Substitutions in a minibinder against YaaA

The target is the S4 domain-containing protein YaaA from the Terrabacteria group: MQIVKIDTPYITLGQLLKVLDVIQTGGQAKWFLAEHVVKVNGEEEDRRGRKIYPQDIVEIDGLEPVRVVAD

The starting minibinder is: SPSMKEIMMEIVAKRFSGASEEEKEELKAFIKEVGGELDKLKTIKERKEYVNEVKKEVFKKGSAAFFEFVLLNIVLKVLEQMENQ

In silico complex, binder last:
Amino acid sequence: MQIVKIDTPYITLGQLLKVLDVIQTGGQAKWFLAEHVVKVNGEEEDRRGRKIYPQDIVEIDGLEPVRVVAD
Amino acid sequence: SPSMKEIMMEIVAKRFSGASEEEKEELKAFIKEVGGELDKLKTIKERKEYVNEVKKEVFKKGSAAFFEFVLLNIVLKVLEQMENQ
Repeated sequence: MQIVKIDTPYITLGQLLKVLDVIQTGGQAKWFLAEHVVKVNGEEEDRRGRKIYPQDIVEIDGLEPVRVVAD
Repeated sequence: SPSMKEIMMEIVAKRFSGASEEEKEELKAFIKEVGGELDKLKTIKERKEYVNEVKKEVFKKGSAAFFEFVLLNIVLKVLEQMENQ
């Protein structure tokens, strides 16, 4: 389980993908999510604007699962 | 100090735990080739330039080379951290 600490009330899924080095620009999030399965708390998510809160678990196919936590 | 191949193998172990054994073997083959070339380069600047060149070729392959793309993004971050030490 990889831990990502945030100092805001939430971050978007697109912002998280960038923090995780999955993408390098926010523009890449849209076509990434069209090609790859991402789950937030076990539910598939394909919107880069999905809000990710502390305690959420994000699964990206093939990568180490991620828990977001408050800093 | 660890080789670039060793650093890349550690990244696979830490960040790609959800990958299948077949996908991990493909990453290991990629590391043998690309990490081997990186280990021949003497400076961080040369290594960053090479990684950026390989990343352009990997990106052209699209989703078929997704893991290689992510691996190279992380390698660039590691090289930047080493440069700041």

All structures and binding effects described here are computed, not measured.

The first step makes K14I and R15V in binder helix 1. Lys14 only grazes target Glu64, while Arg15 lies against target Gln2 and hydrogen-bonds to it and to the backbones of Leu20 and Glu64. Does the pair sacrifice predicted binding strength?

Prediction: Yes, a great deal, and the starting sequence remains the working design. No reliable bound arrangement emerges. Losing arginine's long, hydrogen-bonding side chain is a plausible cause, although the two substitutions are not tested separately here.

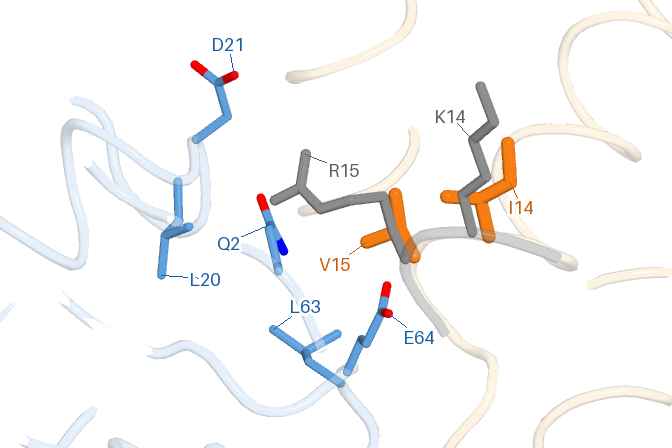
R15V and K14I near target Gln2, Leu20, Asp21, Leu63 and Glu64, with old side chains gray, new ones orange and target residues blue. These views use one predicted model apiece and draw its polar contacts as dashes; the discussion ignores those that don't recur across predictions.

Binder Phe66, in helix 4, rests against target Val22, Phe32 and His36. In modelled binding, is F66L an improvement or a regression?

Prediction: A regression, so Phe66 stays. The variant cannot be placed on the target with confidence. Leucine is still hydrophobic, which suggests that this patch also needs the size or flat face of an aromatic ring.

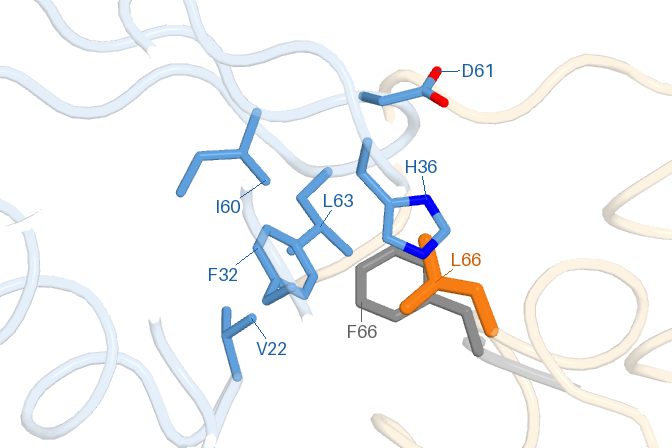
F66L among target residues including Val22, Phe32 and His36.

K14H puts histidine in place of binder Lys14, which just brushes target Glu64. Would you expect a stronger or weaker binder?

Prediction: Neither; it is comparable, and the substitution is not kept. Histidine makes the same marginal contact, so lysine's charge probably contributes little at this edge of the interface.

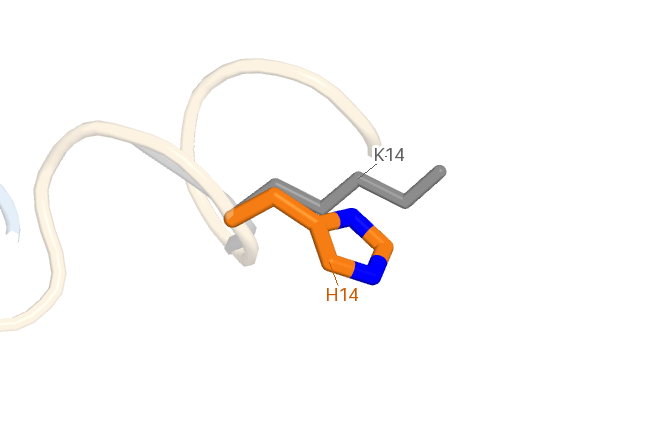
K14H, with no target residue close enough to be drawn.

Binder Val70, in helix 4, sits against target Val22. Would swapping the working design for the V70K variant improve predicted binding?

Prediction: No, it is a major setback, and Val70 is retained. There is no dependable model of the complex. Lysine probably forces a long, charged side chain into a snug nonpolar contact, where giving up its surrounding water is costly.

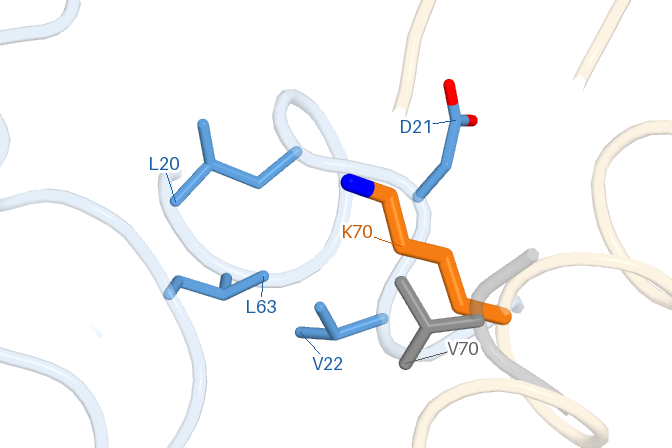
V70K beside target Leu20, Asp21, Val22 and Leu63.

The next step pairs S17H with F66I. Ser17, in the loop after binder helix 1, hydrogen-bonds to target Glu64, and binder Phe66 covers target Val22, Phe32 and His36. Would the pair compromise the binder's modelled hold?

Prediction: Yes, severely, and neither is kept. The binding geometry becomes uncertain. Isoleucine lacks the aromatic ring, and histidine may be too bulky to reproduce serine's hydrogen bond; either or both could be responsible.

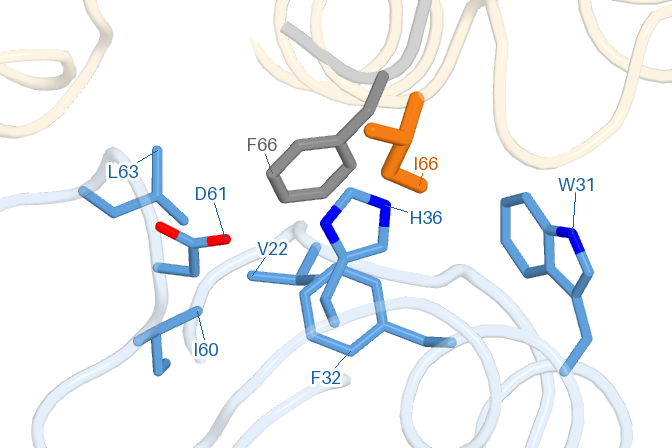
F66I with nearby target residues including Val22, Trp31, Phe32 and His36.

F66Y adds a hydroxyl to the binder ring that meets target Val22, Phe32 and His36. How does it change computed affinity?

Prediction: It probably leaves it unchanged, and the working design keeps Phe66. Tyrosine still lies against target Phe32 and His36, trading the Val22 contact for a hydrogen bond to the backbone of Asp61. Set beside leucine's result, this suggests that the ring is what matters, with no net gain from the hydroxyl.

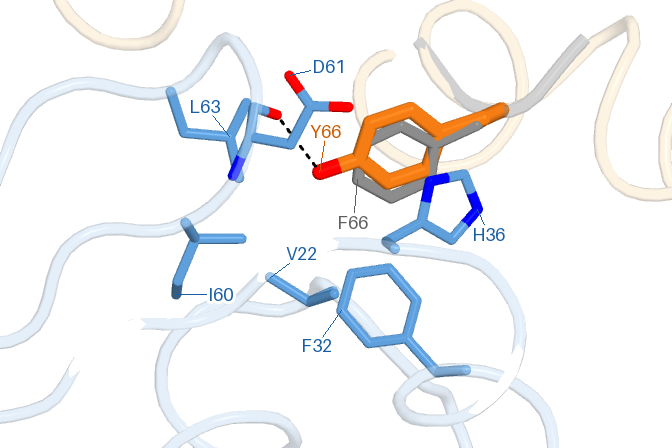
F66Y near target residues including Val22, Phe32, His36 and Asp61.

Binder Lys5, in helix 1, has no lasting contact with the target. Does K5I sacrifice predicted binding strength?

Prediction: No, strength is preserved, though the substitution is not adopted. Isoleucine does not engage the target either, which likely explains why so different a side chain is tolerated.

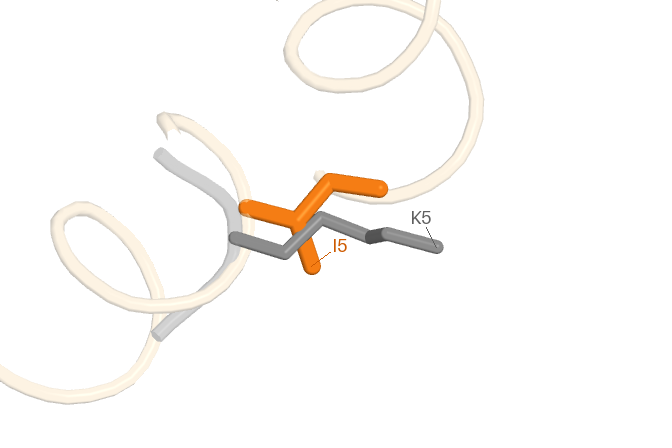
K5I, with no target residue near enough to show.

S17V and N73L replace two polar binder residues. Loop residue Ser17 hydrogen-bonds to target Glu64. Asn73, in helix 4, nestles against target Asp21 and Gln24, hydrogen-bonding to Gln24 and the Asp21 backbone. Is the variant an improvement or a regression in expected binding?

Prediction: A large regression, and both are discarded. No convincing complex is found. Neither new side chain can form hydrogen bonds, so polar target groups may be left without partners, but each substitution's share is unknown.

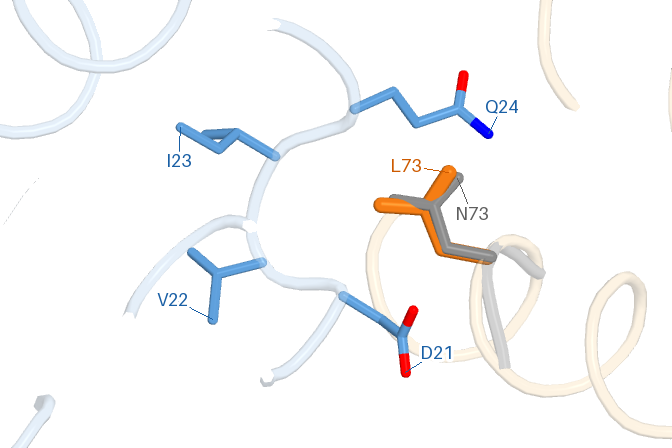
N73L laid onto the earlier design's pose, beside target Asp21, Val22, Ile23 and Gln24.

Binder loop residue Ala19 shares a backbone-to-backbone hydrogen bond with target Gly62. With A19E, would you expect a stronger or weaker binder?

Prediction: Much weaker, so Ala19 stays. The variant has no well-defined position on the target. Glutamate could in principle make the same backbone bond, so the trouble is probably its bulk, or its negative charge near a target loop carrying Asp61 and Glu64.

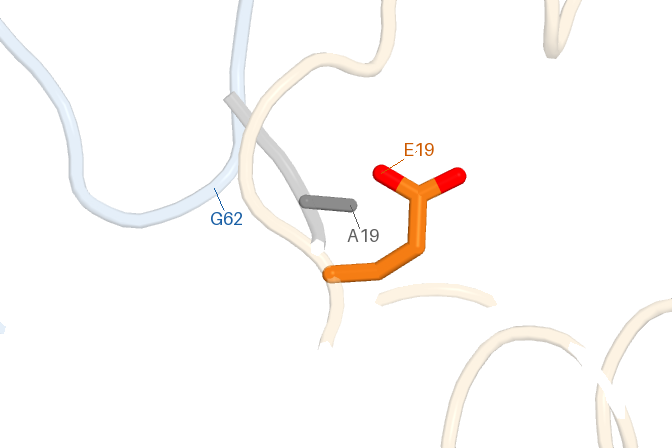
A19E next to target Gly62.

Binder Lys61, in helix 3, makes no consistent target contact. Would switching to the K61A variant improve modelled binding?

Prediction: No, it is a lateral change and is not carried forward. Alanine likewise stays out of the interface, suggesting that the lysine side chain is dispensable.

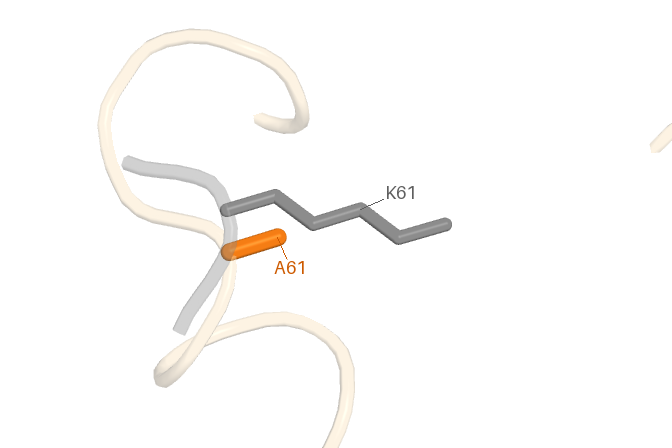
K61A, with no target residue within drawing distance.

Binder Phe67, in helix 4, leans on target Gly62 and Leu63. Would F67L compromise the predicted hold on the target?

Prediction: Unlikely; the hold probably tightens, and F67L enters the working design. Leucine keeps only the Gly62 contact, and binder Gly18 loses its backbone hydrogen bond to that residue. A smaller side chain may fit more comfortably against the target loop, but the contacts do not explain the gain.

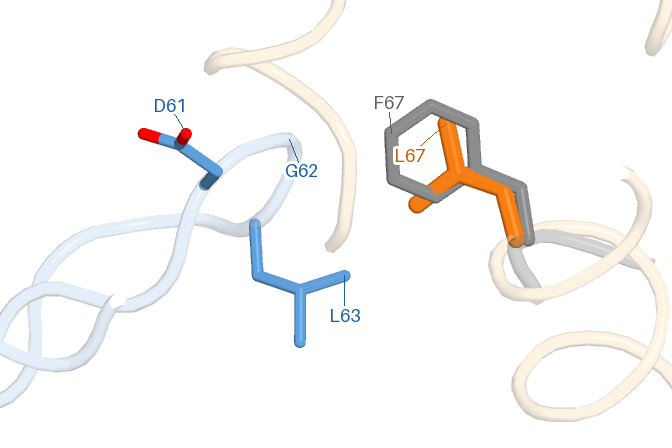
F67L beside target Asp61, Gly62 and Leu63.

I74V and K77M alter two residues of binder helix 4 that press against target Asp21, with Lys77 also forming a salt bridge to it. How does the pair change computed affinity?

Prediction: It probably lowers it, and neither is kept. Both new side chains only skim Asp21. Binder Phe59 also loses contact with target Trp31, and binder Leu67 with target Gly62. The missing salt bridge and the shorter side chain at position 74 could both contribute.

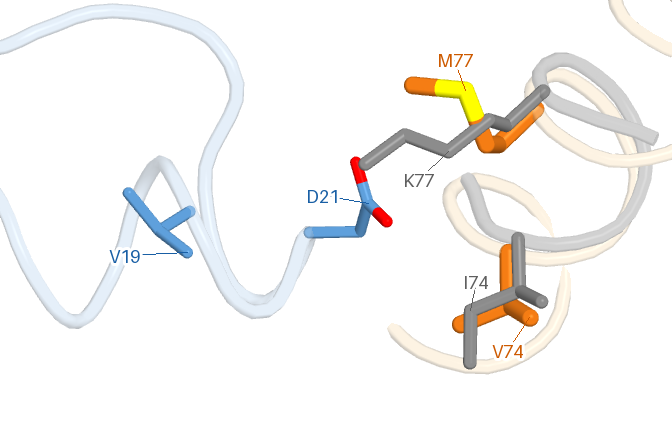
K77M and I74V near target Val19 and Asp21.

Binder loop residue Phe16 lies against target Leu63. Does F16A sacrifice expected binding strength?

Prediction: Yes, so Phe16 is retained. Alanine scarcely reaches target Gly62 and Leu63. Elsewhere, binder Gly18 regains its backbone bond to target Gly62, while binder Ser63 and Phe66 pick up contacts with target Glu35 and Leu63, respectively. These additions apparently cannot replace the ring's hydrophobic cover over Leu63.

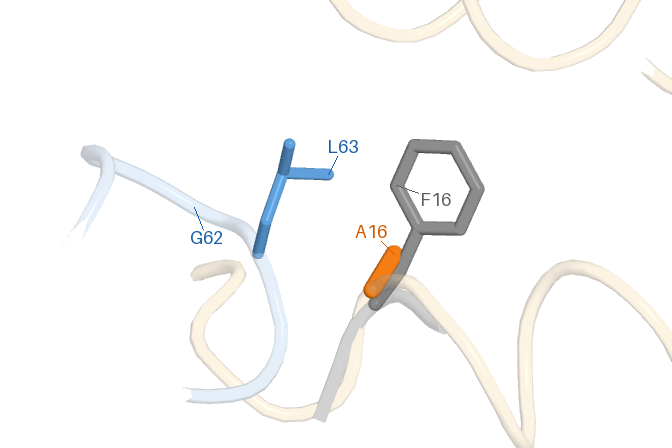
F16A beside target Gly62 and Leu63.

This step combines R15Q and E21K. Binder Arg15 hydrogen-bonds to target Gln2 and the backbones of Leu20 and Glu64, whereas binder Glu21, in helix 2, has no stable target contact. Is predicted binding improved, or does it regress?

Prediction: It regresses sharply, and the working design is unchanged. No trustworthy bound structure results. Glutamine is polar but may lack the reach or charge needed to stand in for arginine, although an effect of the E21K charge reversal cannot be excluded.

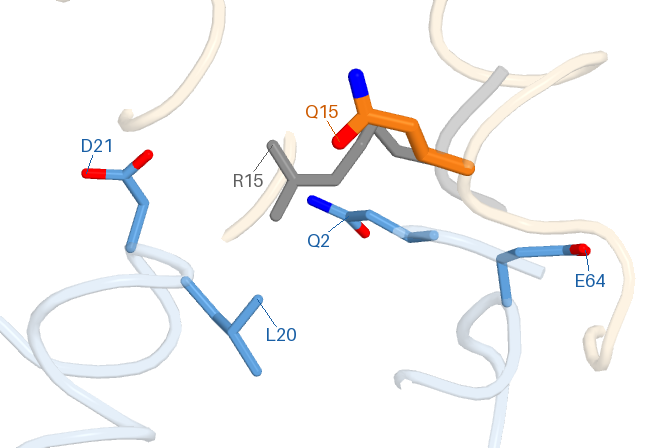
R15Q near target Gln2, Leu20, Asp21 and Glu64.

Binder Ile74, in helix 4, rests against target Asp21. If I74R is made, would you expect a stronger or weaker binder?

Prediction: Far weaker, and Ile74 stays. The variant cannot be reliably positioned. Although arginine can pair with aspartate, binder Lys77 already does so, and a second large positive side chain may crowd the site and repel it.

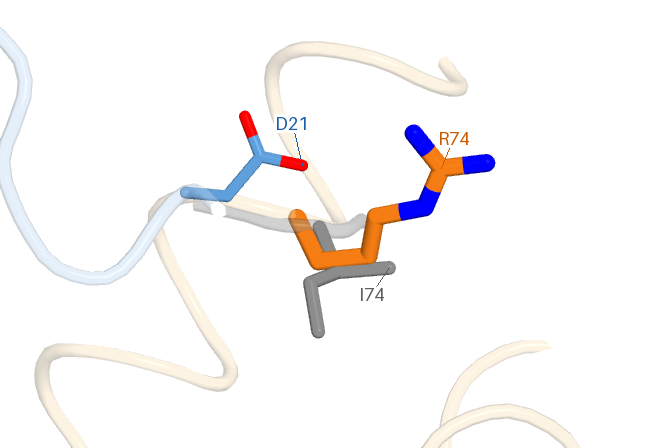
I74R next to target Asp21.

Binder loop residue Gly18 only lightly touches target Gly62, Leu63 and Glu64. Would swapping the working design for the G18K variant improve computed binding?

Prediction: Yes, it is an improvement, and G18K is carried forward. Lys18 makes a backbone-to-backbone hydrogen bond with target Gly62 and lies along Gly62, Leu63 and Pro65, while binder Ala19 and Leu67 no longer pack against Gly62. Lysine's hydrocarbon stem probably adds useful surface, and replacing flexible glycine may steady the loop.

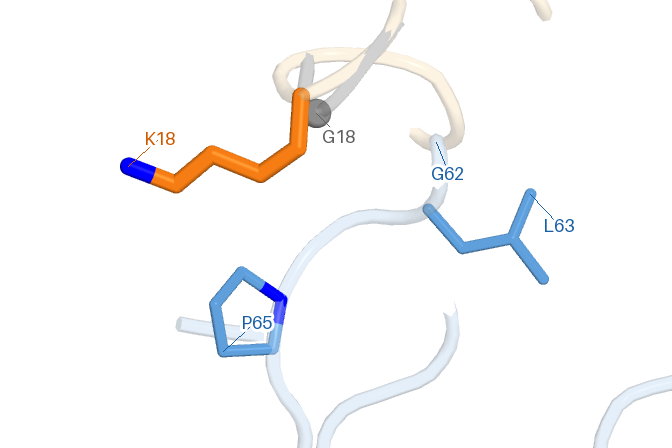
G18K alongside target Gly62, Leu63 and Pro65.

K55Q and L76A both lie near target Gln24. Lys55, in binder helix 3, hydrogen-bonds to it, and Leu76, in binder helix 4, just grazes it. Would the pair compromise the modelled hold?

Prediction: Unlikely; the hold probably tightens, and both join the working design. Gln55 only brushes Gln24, and Ala76 has no persistent target contact. Binder Phe69 now packs against Gln24 in place of binder Asn73. This rearrangement may help, but the contacts give no clear explanation, and neither substitution can be credited alone.

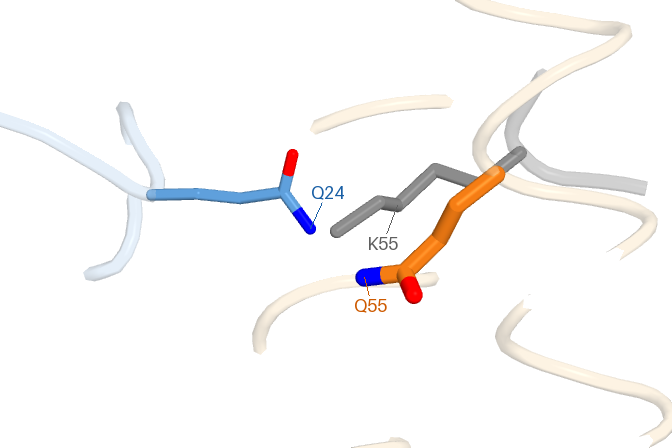
K55Q next to target Gln24.

Binder Lys18 bonds to the backbone of target Gly62 and contacts Gly62, Leu63 and Pro65. How does reverting it with K18G change predicted affinity?

Prediction: It probably lowers it, so Lys18 remains. Glycine loses the bond and makes only faint contact with the target loop, although binder Ala19 and Leu67 settle back against Gly62. Lysine's advantage therefore appears to persist alongside K55Q and L76A.

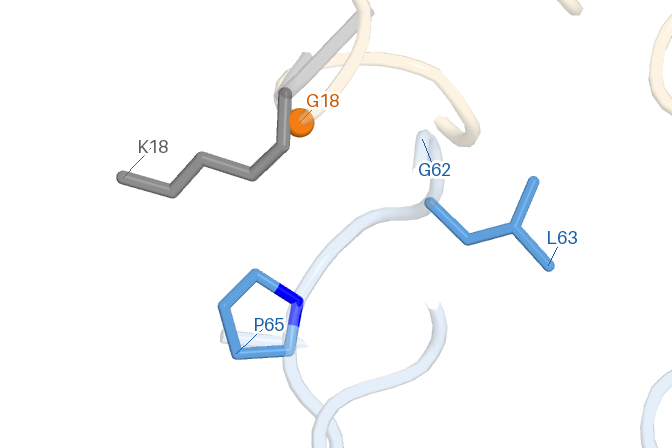
K18G beside target Gly62, Leu63 and Pro65.

The best design overall carries G18K, K55Q, F67L and L76A. It has a confidently modelled interface and is predicted to bind far better than the start: SPSMKEIMMEIVAKRFSKASEEEKEELKAFIKEVGGELDKLKTIKERKEYVNEVQKEVFKKGSAAFLEFVLLNIVAKVLEQMENQ

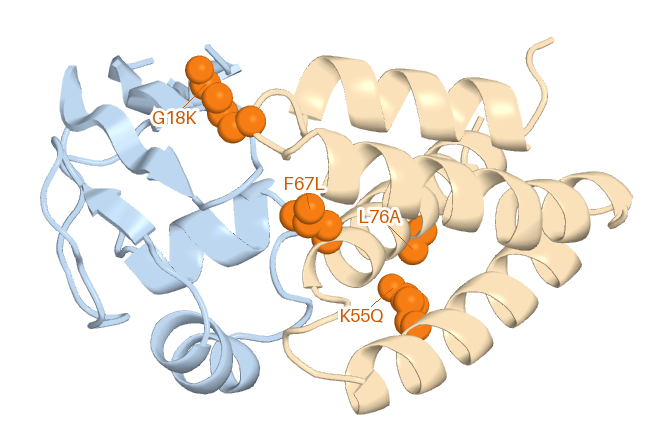
The whole final complex, with the target pale blue, the binder pale orange and side chains that differ from the start as orange spheres.

The predictions favor a binder loop that follows the target from Gly62 to Pro65 through backbone hydrogen bonds. In that loop they prefer a large hydrophobic residue at 16, lysine over glycine at 18, and small alanine over glutamate at 19. Binder Arg15 and Ser17 hydrogen-bond to target Gln2 and Glu64, respectively, and look worth keeping, though each is changed only in paired steps.

In binder helix 4, they favor an aromatic ring at 66 against target Phe32 and His36, leucine over phenylalanine at 67, and a compact nonpolar residue at 70 against target Val22. Target Asp21 appears well served by binder Asn73, Ile74 and Lys77, which supply a backbone hydrogen bond, close packing and a salt bridge, although only position 74 is tested alone. Binder Phe59, against target Gln28 and Trp31, and binder Phe69, against target Gln24, complete the interface but are never varied. Binder Gln55 and Ala76 are favored as a pair.

The predictions argue against glutamate at binder position 19, long positive side chains at 70 or 74, and removing the rings at 16 or 66. The single substitutions at peripheral positions 5, 14 and 61 make little difference. Contacts alone are an imperfect guide, since predicted binding can improve even when a hydrogen bond is lost.